The target is a cupin domain-containing protein from Alphaproteobacteria.

Target sequence: MTDWLKSLSYFRDNLGADGKPFFMGMAHGSMTVELYKPVGRDLQMPHAQDELYIVIAGSGTFSKAGELRPFAPGDVIFVEAGLEHRFESFSEDFETWVIFWGPKGGEPA

Starting nanobody, numbered sequentially along its chain: QVQLQESGGGLVQPGGSLRLSCAASGTISSFHEIGWYRQAPGKERELVASIFFNDNTNYAESVEGRFTISRDNVKNTLYLQMNSLKPEDTAMYYCRDFWGDSWGQGTQVTVSS

Predicted complex (target, then binder):
């Protein structure tokens, strides 16, 4: 049975294993929950599923499909499958939940 | 940093086959989504195929039915089986997850008669 409650410290303790800036600590069906803490630059490629970021700490600027917006702790950022996006700038303490879900190409509108 | 090393490229005639391999220094099954991208001279990089943590797959329209992505979690290796190769498949092929922060050297695939 999947553990239905996992602490932020559980994710943080596993972050950086294998040198990755992310850790996928929970999954169910098509859904995953990851902790993401980039260092330096975020040059990610578009992904095939819909995605939420839920900012845990830090601040910066996020771009989505060419539009820039600032973000702060507690903000929720939605990105549709296939769209160009990235954290253009972020503070050293930046850390976020990332949830992916749904079919490739995203959910129907 | 996780290192991903591509191999298996080469020169092949139209209609031929190649299998690309990507060896990972980290645990390949822990990637949410990992896949193959390609870039032909003068063109933008494009996703070719990807495989999700749950083994679901995603293919570009141009390769669907001809290419097969797979992974071997025991060998910690990602594969791209390319069949029925066409000249338009000529490109540098890269193994990458979407979180990756840089492109490696890649492996060249050249399809020419």
């Amino acid at each position: 049975m999947t553990d239905w409650l996992k602490s932020l410290s559980y994710f943080r303790d596993n972050l950086g294993a294998d040198g990755k800036p992310f850790f996928m600590g929970m999954a169910h069906g098509s859904m995953t929950v990851e902790l993401y803490k980039p260092v330096g630059r975020d040059l990610q490629m578009p992904h095939a599923q819909d995605e939420l970021y839920i900012v845990i700490a830090g601040s910066g600027t996020f771009s989505k499909a060419g539009e820039l917006r600032p973000f702060a702790p507690g903000d929720v950022i939605f990105v549709e499958a296939g769209l160009e996006h990235r954290f253009e700038s972020f503070s050293e303490d930046f850390e976020t939940w990332v949830i992916f879900w749904g079919p490739k190409g995203g959910e129907p509108a | 940093q996780v290192q991903l090393q591509e191999s298996g490229g080469g020169l092949v005639q139209p209609g031929g086959s190649l299998r690309l391999s990507c060896a990972a220094s980290g645990t390949i099954s822990s990637f949410h989504e990992i896949g193959w991208y390609r870039q032909a001279p003068g063109k933008e990089r494009e996703l070719v195929a990807s495989i999700f943590f749950n083994d679901n797959t995603n293919y570009a329209e141009s390769v669907e039915g001809r290419f097969t992505i797979s992974r071997d979690n025991v060998k910690n290796t990602l594969y791209l089986q390319m069949n029925s190769l066409k000249p338009e498949d000529t490109a540098m092929y890269y193994c990458r997850d979407f979180w990756g922060d840089s492109w490696g050297q890649g492996t060249q695939v050249t399809v020419s008669s």

All structures and changes in binding described here are computed predictions, and none has been confirmed by measurement.

The first trial makes G26V in CDR1 of the starting binder, our initial reference, where Gly26 only grazes the target's Asp18. The prediction for G26V: far worse. The variant cannot be placed reliably on the target. Glycine allows backbone shapes that valine resists, so the loop may be strained in this sequence context.

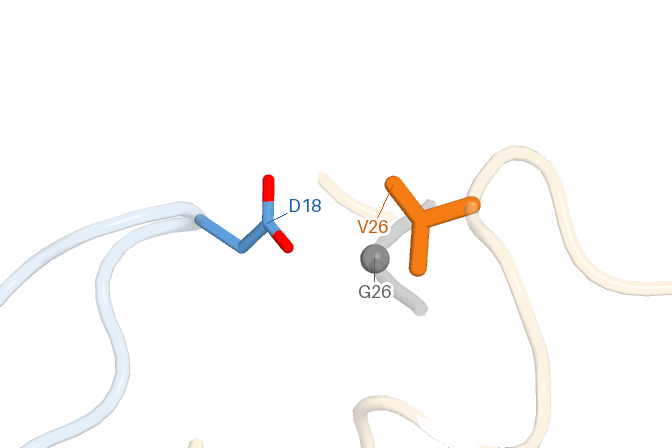
G26V beside target Asp18, with the old residue in gray, the new one in orange and the target in blue. Only one of the repeated predictions is pictured each time, with dashes for its possible hydrogen bonds; the text follows the consensus of the predictions, so the two can differ.

The second trial combines G26V with R96Y, F98H and W99F in CDR3. Binder Gly26 grazes target Asp18, while Arg96 hydrogen-bonds to the target's Leu43 backbone and rests on Met45. Binder Phe98 pairs its backbone with target Met45 and contacts Met45, His47 and Phe100. Binder Trp99 sits among target Phe22, Tyr36, Gln44, Tyr53, Val98 and Phe100, and hydrogen-bonds to Glu34. When these mutations are introduced into the reference, predicted binding is greatly improved.

Val26 now lies against target Asp18 and Lys20, and Tyr96 has no steady partner. His98 takes over the bond to target Glu34, contacts Phe22 and Phe100, and bonds through its backbone to His47. Phe99 keeps much of the tryptophan's pocket and pairs backbones with target Gln44. Binder Asp97 and Asp101 reach target Phe22 and Pro21, respectively, while binder Thr27 loses a bond to Asp18 and binder Phe52 leaves Ala48. CDR3 seems to have found a better fit, though no single mutation can take the credit. This variant becomes the reference, carrying a mutation that was harmful alone.

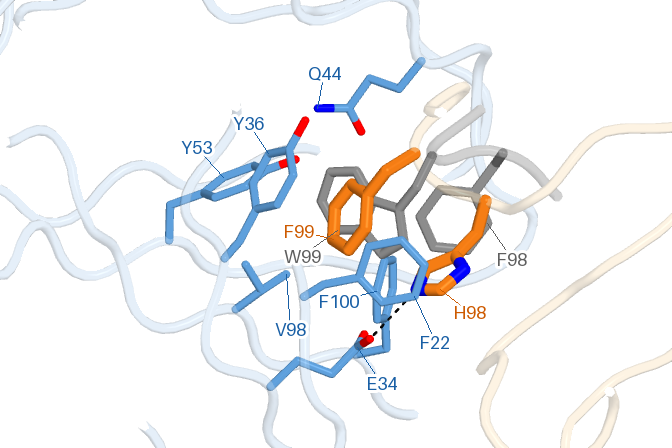
W99F and F98H among target Phe22, Glu34, Tyr36, Gln44, Tyr53, Val98 and Phe100.

Consider E33Y in CDR1, where the glutamate just brushes target His47. It is predicted to hurt binding badly. No dependable complex emerges, and so faint an original contact does not explain the loss. The reference stands.

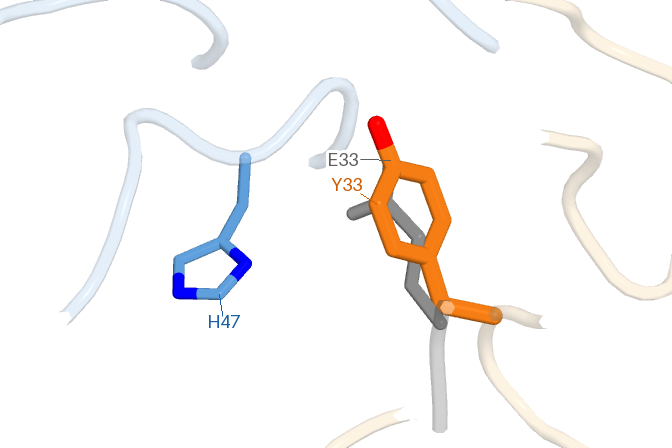
E33Y beside target His47.

The next trial is F53Y in CDR2, whose phenylalanine lies on target Met24, Ala27, Ser30 and Thr32. Predicted affinity for the target: much worsened. The variant's binding position is uncertain. Tyrosine adds only a hydroxyl, which suggests that the site has little room beyond the ring's tip. Phe53 stays.

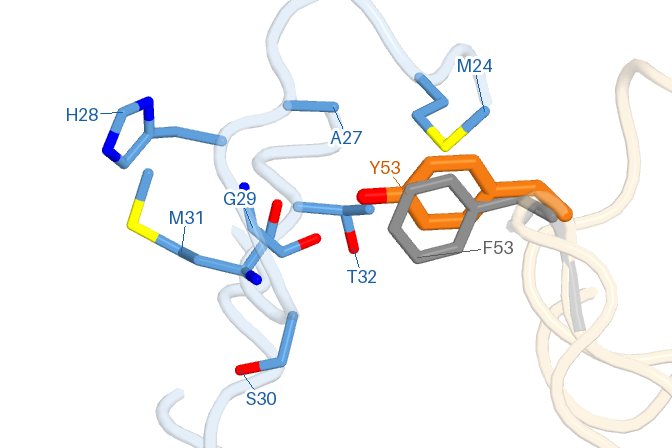
F53Y, overlaid on the reference pose, with target Met24 and Ala27 through Thr32.

V26L enlarges the CDR1 valine that rests against target Asp18 and Lys20. The modelled interaction loses a great deal of strength against the reference. Leucine still reaches target Asp18 but exchanges Lys20 for Gly19. In this background, valine's compact shape may suit the Lys20 side of the site better, and it is retained.

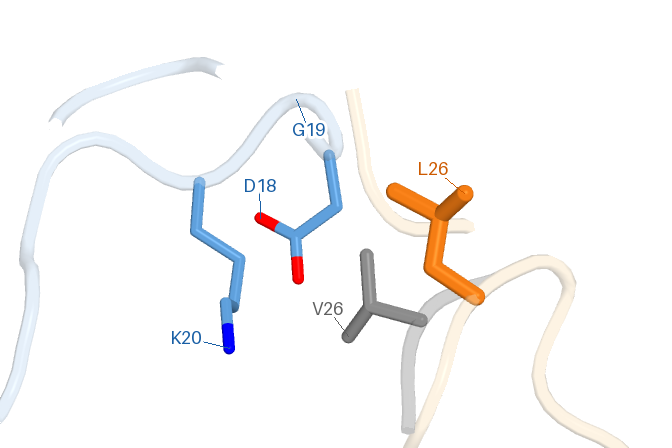
V26L with target Asp18, Gly19 and Lys20.

S30A removes the hydroxyl from the binder's Ser30, a CDR1 residue hydrogen-bonded to target Lys20. The computed verdict on S30A: far worse. The binder no longer settles into a credible position. Alanine's side chain cannot accept a hydrogen bond, so this small polar contact probably matters. The serine is kept.

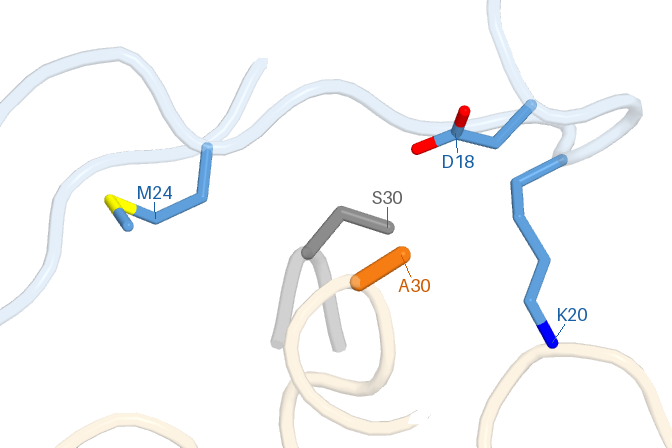
Binder mutation S30A with target Asp18, Lys20 and Met24.

F53L replaces the CDR2 ring that covers target Met24, Ala27, Ser30 and Thr32. When F53L is introduced into the reference, predicted binding is sharply weakened, and no reliable arrangement is found. Leucine is also hydrophobic, so the patch appears to need a flat ring more than oiliness alone. The mutation is dropped.

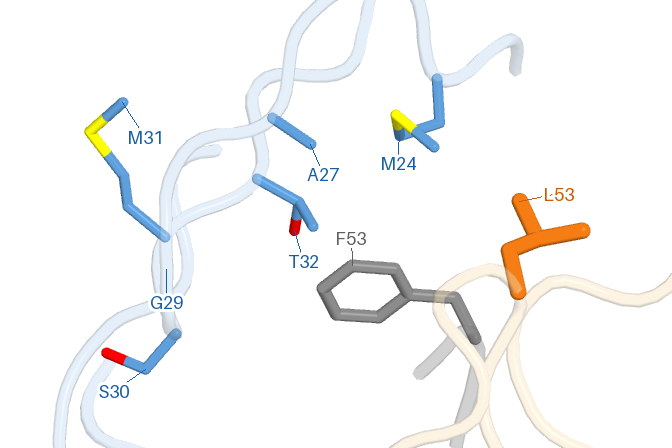
F53L with target Met24, Ala27 and Gly29 through Thr32.

Now take F99S. This CDR3 phenylalanine nestles among target Phe22, Tyr36, Gln44 and Val98 and shares a backbone hydrogen bond with Gln44. The mutation is expected to hurt binding severely. The modelled complex becomes ill-defined, plausibly because a small polar serine leaves a largely hydrophobic pocket empty. Phe99 remains.

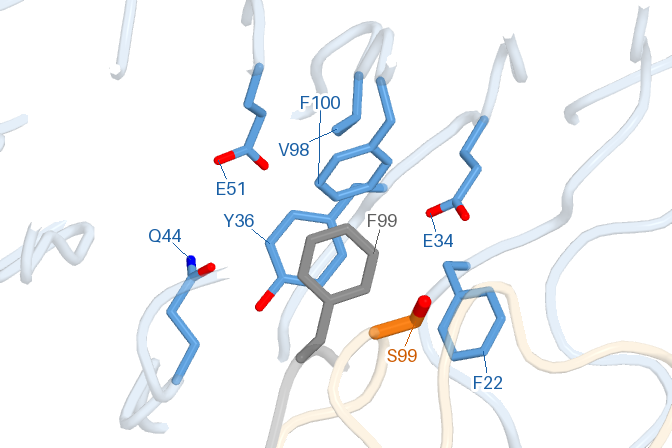
F99S among target Phe22, Tyr36, Gln44, Val98 and Phe100.

H32Y, N58L, H98E and F99Y together alter all three CDRs. Binder His32 hydrogen-bonds to target Thr32 and Gln49 and contacts Phe100, while binder Asn58 meets Lys104. In CDR3, His98 engages target Phe22, Glu34, His47 and Phe100, and Phe99 fills its pocket. Predicted affinity for the target: greatly worsened. No trustworthy contacts can be read from the variant. A glutamate facing target Glu34 could be repelled, and either tyrosine could crowd its site, but the trial cannot separate these effects. The whole set is discarded.

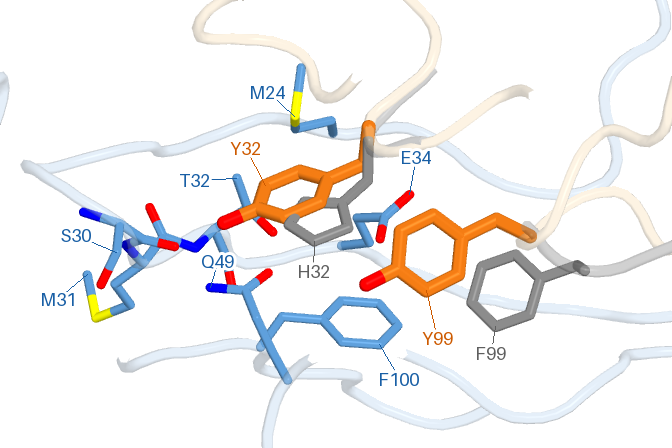
F99Y and H32Y, overlaid on the reference pose, with target Met24, Thr32, Glu34, Gln49 and Phe100.

N54R changes a CDR2 asparagine that skims target Gly29. The interaction made by this variant is computed to lose much of the reference's strength. Arg54 presses against Gly29, and binder Glu33 and Phe52 gain contacts in the target's His47–Ala48 loop, while binder Asp97 loses its packing against Phe22. These changes do not readily explain the drop, and added contacts are no guarantee of improvement. The reference is unchanged.

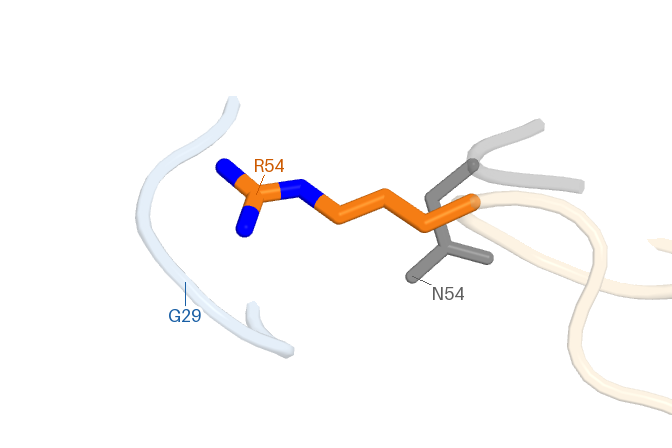
N54R beside target Gly29.

D101S replaces a CDR3 aspartate that leans on target Pro21. The prediction for D101S: better. Serine makes only glancing contact with target Pro21 and Phe22, so tighter packing is an unlikely cause. More probably, it avoids the cost of holding a charge against a nonpolar surface. This variant becomes the reference.

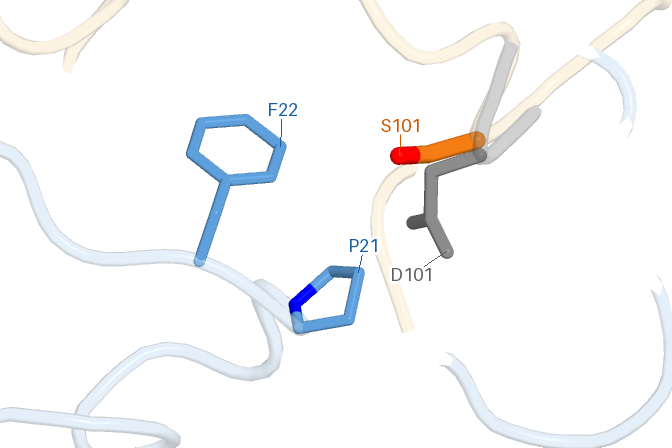
D101S with target Pro21 and Phe22.

S101V then changes that serine, lightly in touch with target Pro21 and Phe22. When S101V is introduced into the reference, predicted binding is left essentially unchanged. Valine fits more closely against both residues without evident benefit, supporting the idea that losing the charge is what counts. Ser101 is carried forward.

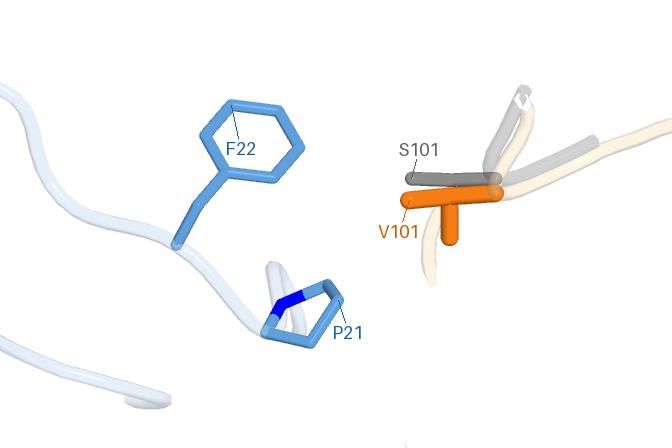
S101V with target Pro21 and Phe22.

Turn to F53H, at the CDR2 ring lying over target Met24, Ala27, Ser30 and Thr32. It makes about no difference to predicted binding. Histidine gives up target Ala27, keeps the other contacts and hydrogen-bonds to the Gly29 backbone. Together with the tyrosine and leucine variants, this suggests a need for a flat ring no longer than phenylalanine. The reference keeps Phe53.

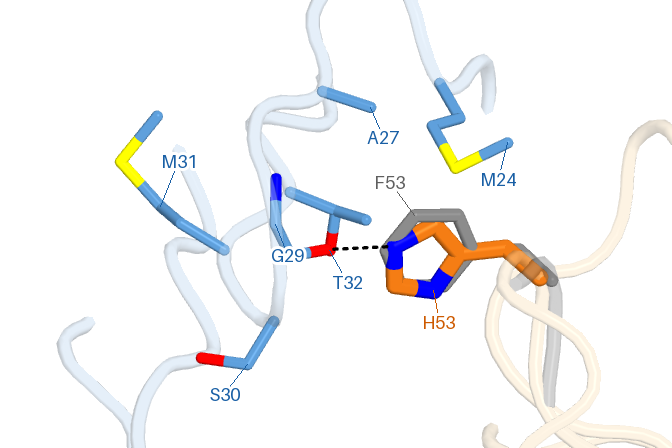
F53H with target Met24, Ala27 and Gly29 through Thr32.

H32L replaces the CDR1 histidine that hydrogen-bonds to target Thr32 and Gln49 and sits against Thr32 and Phe100. Expected affinity for the target: much worsened. The variant has no well-defined binding position. Leucine offers neither a ring nor side-chain hydrogen bonds, and either loss could be responsible. His32 stays.

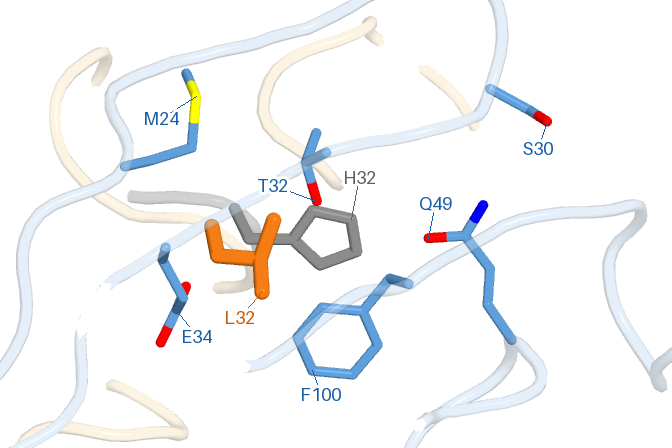
H32L with target Met24, Thr32, Glu34, Gln49 and Phe100.

D97P alters a CDR3 aspartate that, in the current reference, only brushes target Phe22. The modelled interaction gains strength over the reference. Proline itself makes no lasting target contact, but other residues adjust. Binder Tyr96 bonds to the target's Leu43 backbone, binder Phe99 reaches target Tyr53, and binder Phe52 meets Gln49. Meanwhile, binder Phe53 leaves target Ser30, and binder Trp103 loses its bond to Leu43. Proline may stiffen CDR3 in a useful shape, and removing another charge may also help. This variant becomes the reference.

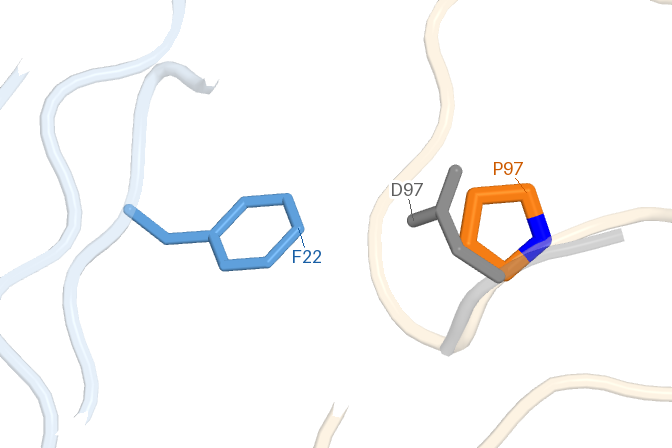
D97P beside target Phe22.

Another trial combines F52R, Y96R, H98K and F99W. Binder Phe52 contacts target Gln49, and Tyr96 engages target Leu43 and Met45. His98 bonds to target Glu34 beside Phe22 and Phe100, and Phe99 occupies the aromatic-rich pocket. The computed verdict on the combination: far worse. No convincing complex is obtained. Arg96 and Trp99 both belong to the starting binder but may no longer suit the remodelled loop, or the added positive charges may be poorly accommodated. The cause cannot be isolated, and the reference stands.

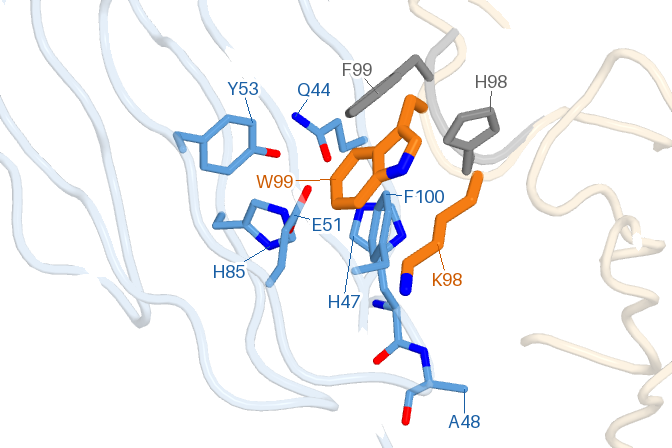
F99W and H98K, overlaid on the reference pose, with target Gln44, His47, Glu51, Tyr53 and Phe100.

The best design overall carries G26V, R96Y, D97P, F98H, W99F and D101S. It is predicted to bind far better than the starting nanobody, with a confidently modelled interface.

Final sequence: QVQLQESGGGLVQPGGSLRLSCAASVTISSFHEIGWYRQAPGKERELVASIFFNDNTNYAESVEGRFTISRDNVKNTLYLQMNSLKPEDTAMYYCYPHFGSSWGQGTQVTVSS

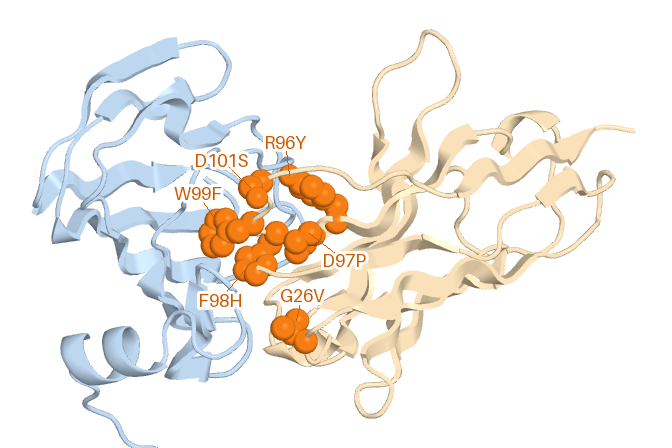
The final complex, with the target in pale blue, the binder in pale orange and side chains that differ from the start as orange spheres.

Against this target, the predictions favor a binder that sets compact rings on the strand surface. In CDR3, Phe99 fills the pocket formed by target Phe22, Tyr36, Gln44, Tyr53, Val98 and Phe100, while binder His98 supplies a hydrogen bond to Glu34. Binder position 32 favors histidine, which can both pack and bond to target Thr32 and Gln49. Binder position 53 favors phenylalanine or histidine over the Met24 patch.

Around this core, binder Val26 and Ser30 hold the target's Asp18–Lys20 loop, although valine is favorable only in designs that also have the altered CDR3. Binder Tyr37, Tyr96 and Trp103 surround target Met45, contacts that no trial tests individually. The predictions also favor proline at binder position 97 and a small uncharged residue at 101, in place of the two aspartates.

The changes they disfavor in the binder are serine at 99, leucine at 26 or 32, tyrosine or leucine at 53, and loss of the hydroxyl at 30. Even lightly engaged positions call for care, since the bulkier Tyr33 and Arg54 each bring a large loss in predicted binding.